Biochemist: A histidine sits on a strand in the middle of this site. What protein is it in?

Structural biologist: A phage protein from Clostridia, possibly just one domain of it. Nothing here is measured in a lab; structures and outcomes alike are computed predictions.

Biochemist: The target sequence is MREVPRPLTEEEREWLRQALSLLSTGEYLGGGRWVDAETGQVLPLDPPIDPEPYLAQIERLQVVDMCRCGDPGCHTVRFQHYRPGKSVALVHTNTLDGRQLIVFVDEETELLTELEVI

The starting minibinder, of 94 residues, is GLEEARRELNELREILLRLRERGRILENSFQLSYNLANKIEHIIERYQSEELIRIVKTDVRGLKRRIERNEIPPQFIANVLLDIYQEIRDKARQ

Co-folded model of the target and the binder:
Amino acid sequence: MREVPRPLTEEEREWLRQALSLLSTGEYLGGGRWVDAETGQVLPLDPPIDPEPYLAQIERLQVVDMCRCGDPGCHTVRFQHYRPGKSVALVHTNTLDGRQLIVFVDEETELLTELEVI
Amino acid sequence: GLEEARRELNELREILLRLRERGRILENSFQLSYNLANKIEHIIERYQSEELIRIVKTDVRGLKRRIERNEIPPQFIANVLLDIYQEIRDKARQ
């Protein structure tokens, strides 16, 4: 395990890029278009979000804390912008290997605060 | 206690399976929700904190009622579970 603070690994950068790419599709919080089978109603996607302001942050992120829970499937890192109680989920999606990918952002500053694979 | 919270999570997983079977939840939303229920259960089993168990039992029971009464669109079930997960993860880390 690398010491903190450290730059992101390439895998962490790719996870962020994968997650943030969903912002423009409206599928970023597990959503998507669906049809109510009984009424036929099509529910709307979440509004598209421009991913570029978040993608532009990746090159300057530093990992300042890592989860030490001991769960072998957990890869949780916190970035330098993390403030207790201010993080909200920006992206929540599945990975191909059956884990979930979650990207958090500070609700006030809009700076990326955490990346979690679980 | 812990047994009651496990039962609530099992019942939630059964509801999710029925929603999928009936085509009422998208596969992506189902997978996120089902896997979050598993992760929530893992945390309360590992830490066995009365506080965490109480949060899970209360909030999962409330979520189940909202689903059964059609008070929550299925696409938002994962959002509620993520909020629960985030809270108990952070408290367990303390």

How do they meet?

Structural biologist: The binder's second and fourth helices lie against the target's strands, around that histidine, H92. A binder loop reaches the target's W34.

Biochemist: The first step is L26D+Y85T. Does this variant still hold on as well as before?

Structural biologist: No, it is predicted to hold on far less well, with no reliable pose. The binder's loop residue L26 packs against target G32, R33 and W34, while Y85, in helix 4, hydrogen-bonds to target E116 and covers I118. Threonine probably cannot reach as far, but either change could be responsible.

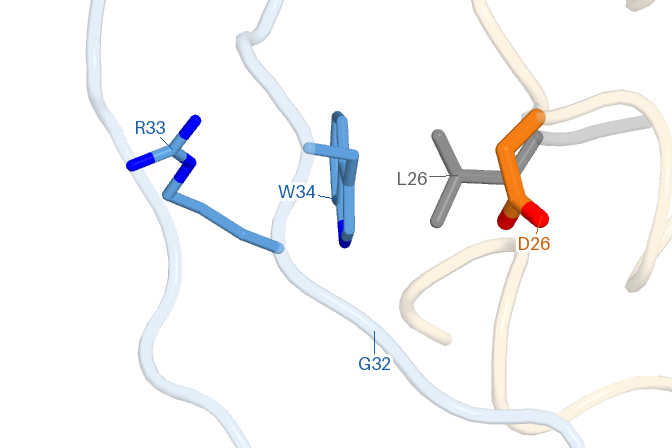
L26D on the earlier pose near target G32, R33 and W34, with the old side chain gray, the new one orange and target residues blue. In every panel, a dashed line is a polar contact in that particular model; the text goes by what most predictions agree on, which may be fewer bonds.

Biochemist: Does R22E+P73K grip more tightly?

Structural biologist: Seemingly not; its predicted grip loosens greatly, and its position becomes uncertain. The binder's R22, in helix 1, has no lasting contact, and P73 only grazes target W34. Contacts don't explain this, though the proline may shape the loop before helix 4.

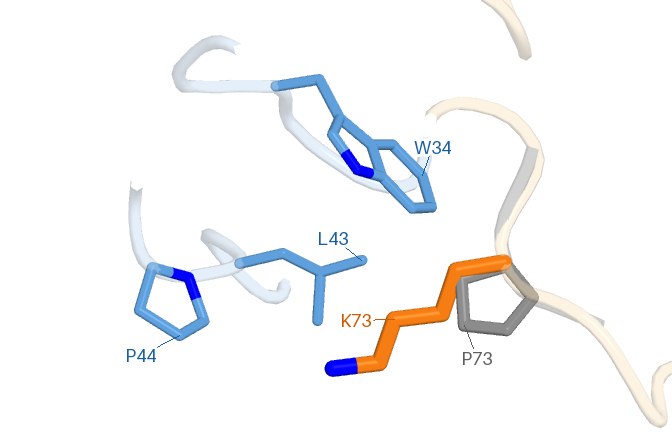
P73K on the earlier pose near target W34, L43 and P44.

Biochemist: Is Q31E+P74A a stronger binder than the parent sequence, or a weaker one?

Structural biologist: A weaker one, by prediction, without a dependable pose. The binder's Q31, in helix 2, brushes target N94 and Q100, and P74, in helix 4, makes no steady contact. Such light contacts leave the cause unclear.

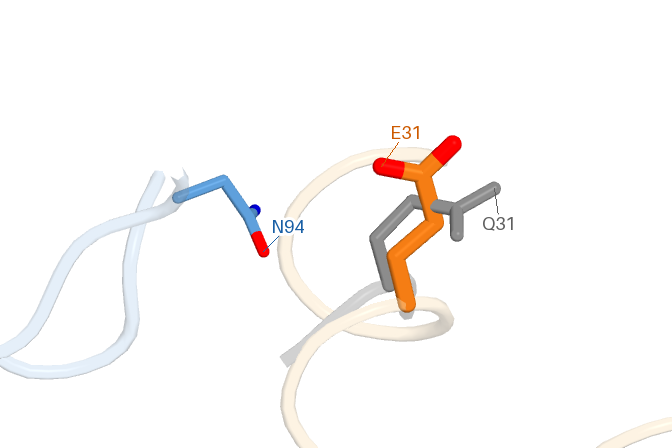
Q31E near target N94.

Biochemist: Does R24E+N28R hold on as well as the parent sequence?

Structural biologist: No, far less well in the prediction, which settles on no clear arrangement. The binder's R24 skims target A37, while N28, in helix 2, hydrogen-bonds to target N94. Arginine may be too long there, but the charge reversal at 24 could also matter.

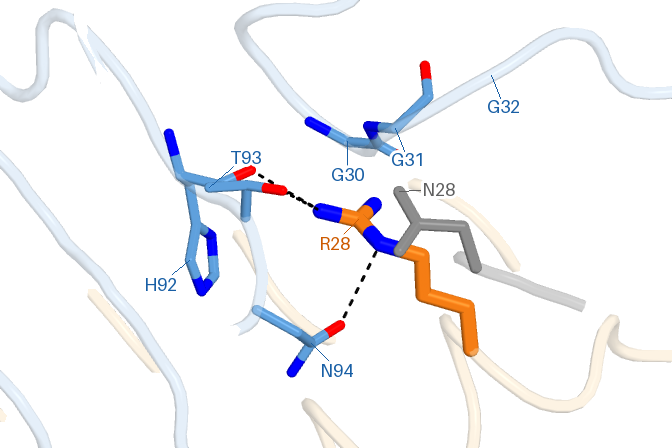
N28R near target G30 to G32 and H92 to N94.

Biochemist: Does L32V+R46F hold more tightly?

Structural biologist: Seemingly not; the computed grip is much looser and the placement unreliable. Both positions are in helix 2. L32 nestles among target G30, H92, T93, N94 and Q100, and R46 hydrogen-bonds to the backbone of target C69. Valine is shorter and less suited to helices, and a phenylalanine ring cannot donate that bond.

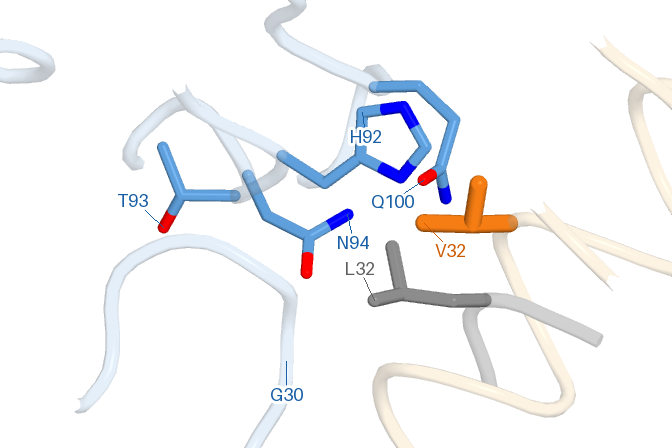
L32V near target G30, H92, T93, N94 and Q100.

Biochemist: Is L26E+Q31S+Q86N stronger or weaker?

Structural biologist: Much weaker, as modelled, with no trustworthy pose. Besides altering the binder's loop leucine and lightly engaged Q31, it shortens Q86 in helix 4, which bonds to the backbone of target S87 and rests on F104. Asparagine may fall short, though the changes can't be separated.

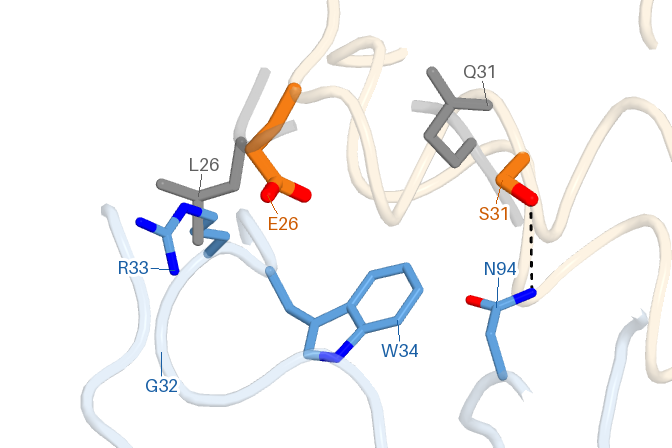
L26E and Q31S near target G32, R33, W34 and N94.

Biochemist: Does L26E+A78Q still hold on as well?

Structural biologist: Yes, and it is predicted to hold even better, so it becomes the parent sequence. In helix 4, the binder's A78 hardly reaches target H92; Q78 packs against it and hydrogen-bonds to both it and the backbone of target L29. E26 gives up leucine's packing and just skims target G30. Binder S29 and L32 lose hydrogen bonds, and Q75 its packing on target W34. I infer that the glutamine outweighs these losses, though it isn't tested alone.

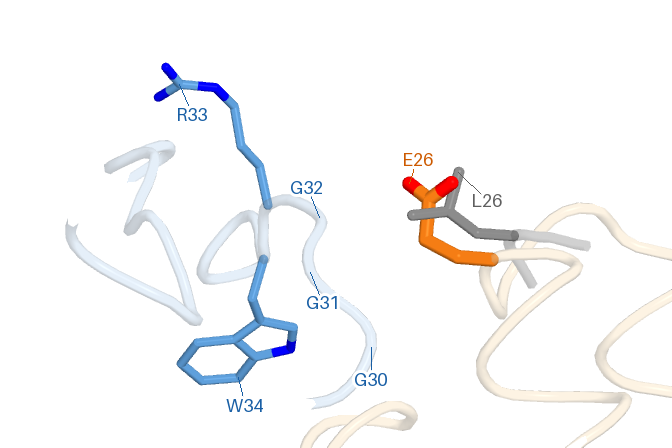
L26E near target G30 to W34.

Biochemist: Does L36I+R46E+L82M tighten the grip?

Structural biologist: Seemingly not; the predicted grip loosens sharply, leaving no convincing pose. The binder's L36 and L82 both press on target H92 from their respective helices, so reshaping them may spoil the fit. Binder R46 now has a salt bridge to target D71, which glutamate would probably repel.

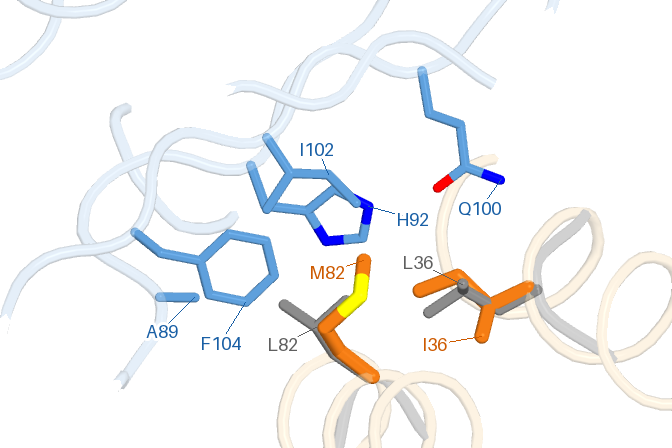
L82M and L36I on the earlier pose near target A89, H92, Q100, I102 and F104.

Biochemist: Which describes R46N+F76Y, stronger or weaker?

Structural biologist: Weaker, according to the prediction. Binder N46, short and neutral, loses arginine's contacts with target C69 and D71. In helix 4, Y76 packs on target V42, where phenylalanine has no steady contact, but apparently that doesn't compensate.

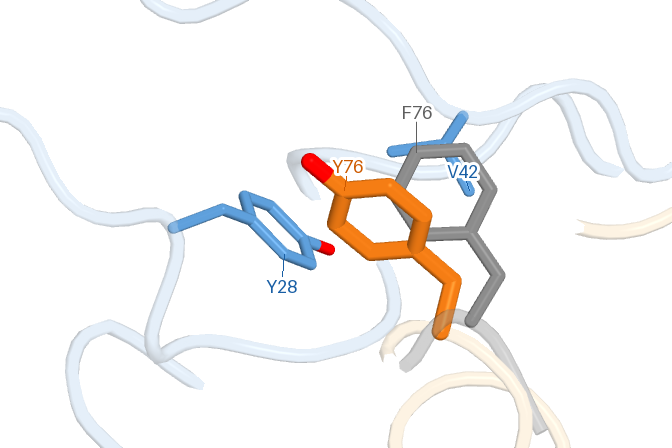
F76Y near target Y28 and V42, with the old binder laid onto the new pose.

Biochemist: Does N35S+Q86L hold on as well as before?

Structural biologist: No, it is expected to hold less well. In helix 2, S35 gains a hydrogen bond to target Q100, which N35 only brushes. L86 still rests on target F104, but its side chain cannot bond to the S87 backbone. Binder L82 also loses target I102, and binder D90 its salt bridge to target R78. Packing alone may be insufficient at 86.

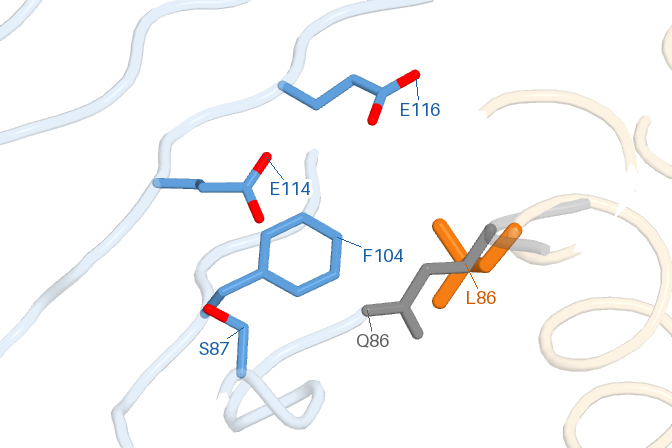
Q86L near target S87, F104, E114 and E116.

Biochemist: Does Y47F+Q75E hold more tightly?

Structural biologist: Seemingly not; the modelled grip loosens. In helix 2, F47 loses tyrosine's faint touch on target C69, while in helix 4, E75 packs on target W34, which Q75 no longer steadily meets. Target D71 swaps its salt bridge from binder R46 to K39, and binder L82 loses target I102. Those indirect shifts may be the cost.

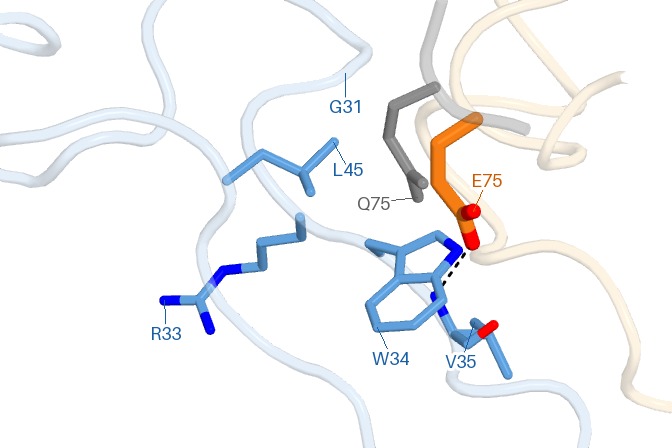
Q75E near target G31, R33, W34, V35 and L45.

Biochemist: Is N35Q+Q75L a stronger or a weaker binder?

Structural biologist: A far weaker one, as computed, and it can't be placed with confidence. In the parent sequence, N35 only grazes target Q100 and Q75 has no steady partner, so contacts offer little explanation.

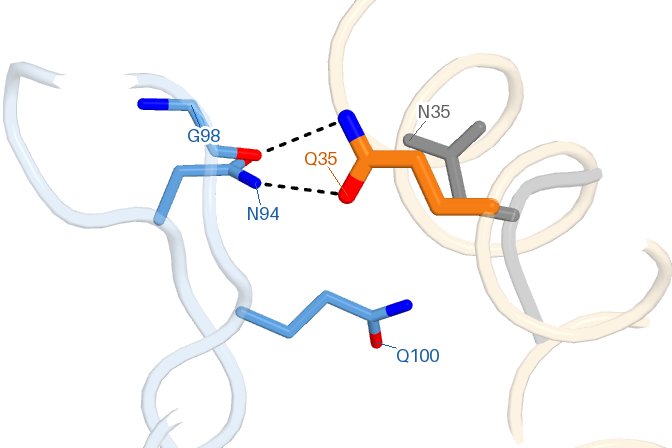
N35Q near target N94, G98 and Q100.

Biochemist: Does G23N+N28L still hold on as well?

Structural biologist: Yes, and even better by prediction, so both changes carry forward. Binder loop position 23 makes no stable contact either way. N28 by now scarcely touches target N94, whereas L28 packs against it. Leucine may fill that space better and favor the helix, though an effect of N23 on the loop remains possible.

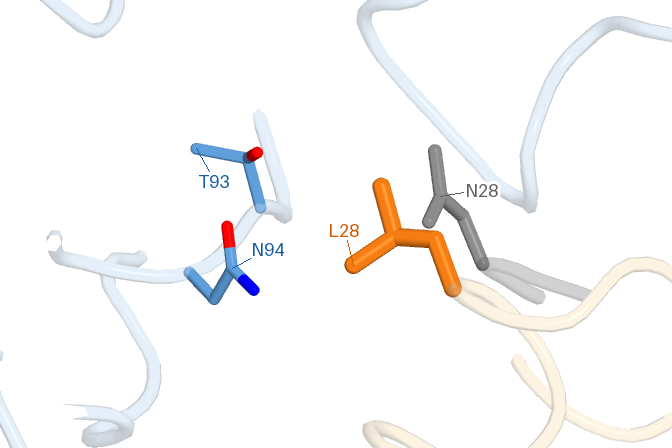
N28L near target T93 and N94.

Biochemist: Does N10D+L82S+Q86S grip more tightly?

Structural biologist: Seemingly not; its predicted grip is far looser, with no credible pose. Binder N10, in helix 1, has no steady contact. Serine at 82 would probably leave a gap over target H92 and I102, and at 86 might miss target S87 and F104.

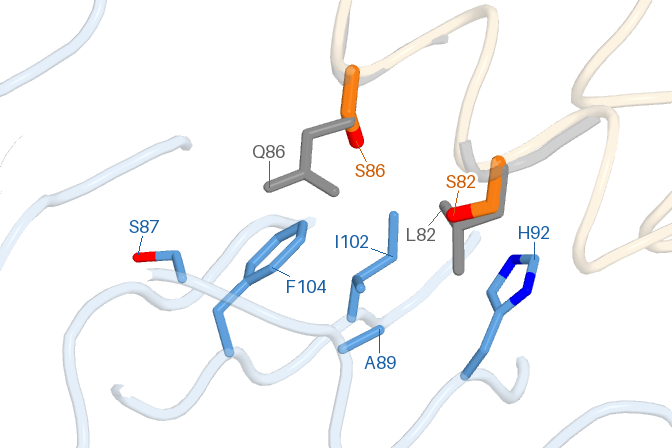
Q86S and L82S on the earlier pose near target S87, A89, H92, I102 and F104.

Biochemist: Is V56A+N79Q+V80A stronger or weaker?

Structural biologist: Stronger, in the prediction, and it becomes the parent sequence. Binder positions 56, in helix 3, and 80, in helix 4, have no lasting target contact before or after. N79 brushes target L29 and G30, and Q79 only L29. Elsewhere, binder S29 gains packing on target W34, and binder R93 on target R78. All three replacements favor helices, which might help the binder settle, but no single change can take the credit.

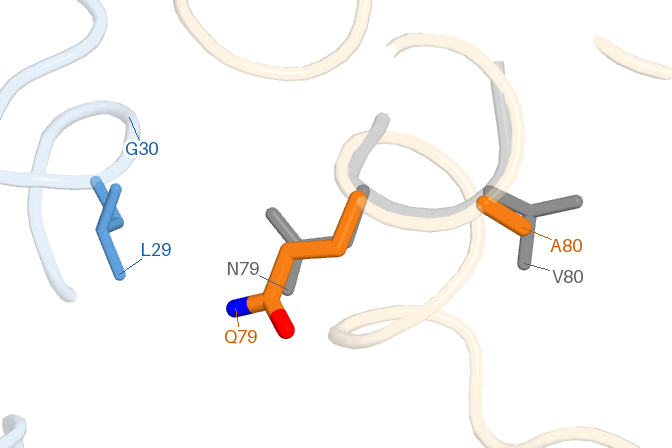
N79Q and V80A near target L29 and G30.

Biochemist: Does S29T+R89Q hold on as well as that parent sequence?

Structural biologist: No, it is predicted to hold far less well, and in a different pose. Binder S29, in helix 2, rests on target W34, and R89, in helix 4, forms salt bridges with target E114 and E116. In the variant, T29 meets target V88 and E107, while Q89 bonds to the backbone of target G30. Losing the positive charge may release an anchor, though threonine could contribute.

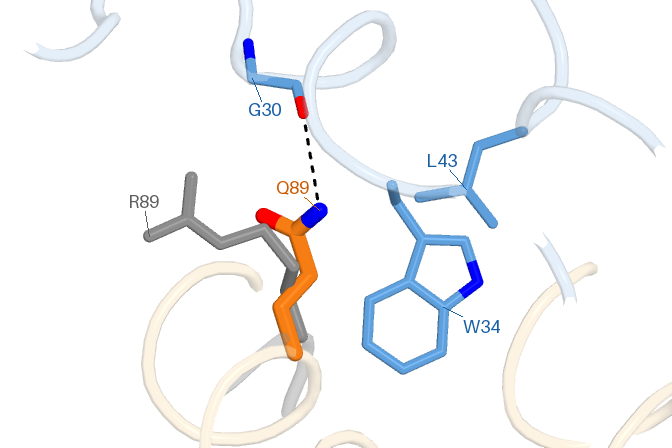
R89Q near target G30, W34 and L43, with the old binder laid onto the new pose.

Biochemist: Which design comes out best overall?

Structural biologist: The one carrying G23N+L26E+N28L+V56A+A78Q+N79Q+V80A. It is predicted to bind far better than the start, with a confidently modelled interface.

Its sequence is GLEEARRELNELREILLRLRERNRIEELSFQLSYNLANKIEHIIERYQSEELIRIAKTDVRGLKRRIERNEIPPQFIQQALLDIYQEIRDKARQ

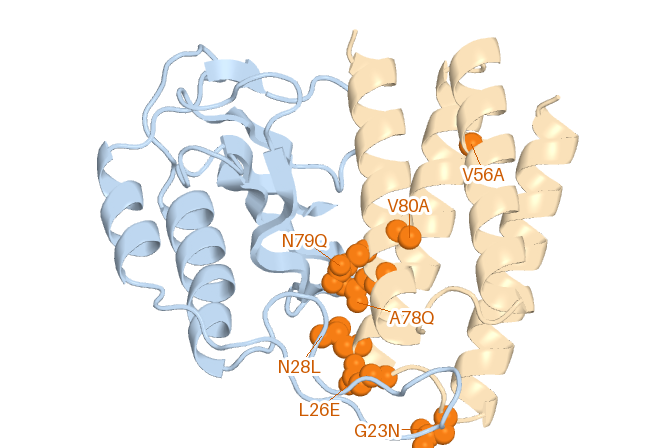
The final complex, with the target pale blue, the binder pale orange and side chains that differ from the start as orange spheres.

Biochemist: So what does this target want from a binder?

Structural biologist: The predictions favor leucines at binder positions 32, 36 and 82 around target H92, with a glutamine at 78 long enough to hydrogen-bond to it. Binder L28 packs on target N94, and binder S29 and Q75 on target W34.

Further along, they favor long polar or charged side chains. Binder Y85 and R89 engage target E116, with R89 also pairing with E114, and binder Q86 reaches the target's S87 backbone. Binder D90 pairs with target R78, binder R93 with target D65, and binder R46 bonds to the target's C69 backbone.

They disfavor variants that shrink or reshape the central leucines, replace Q86, remove the positive charge at 46 or 89, or replace the prolines at 73 and 74. Since every step combines changes, these preferences are inferences about each position.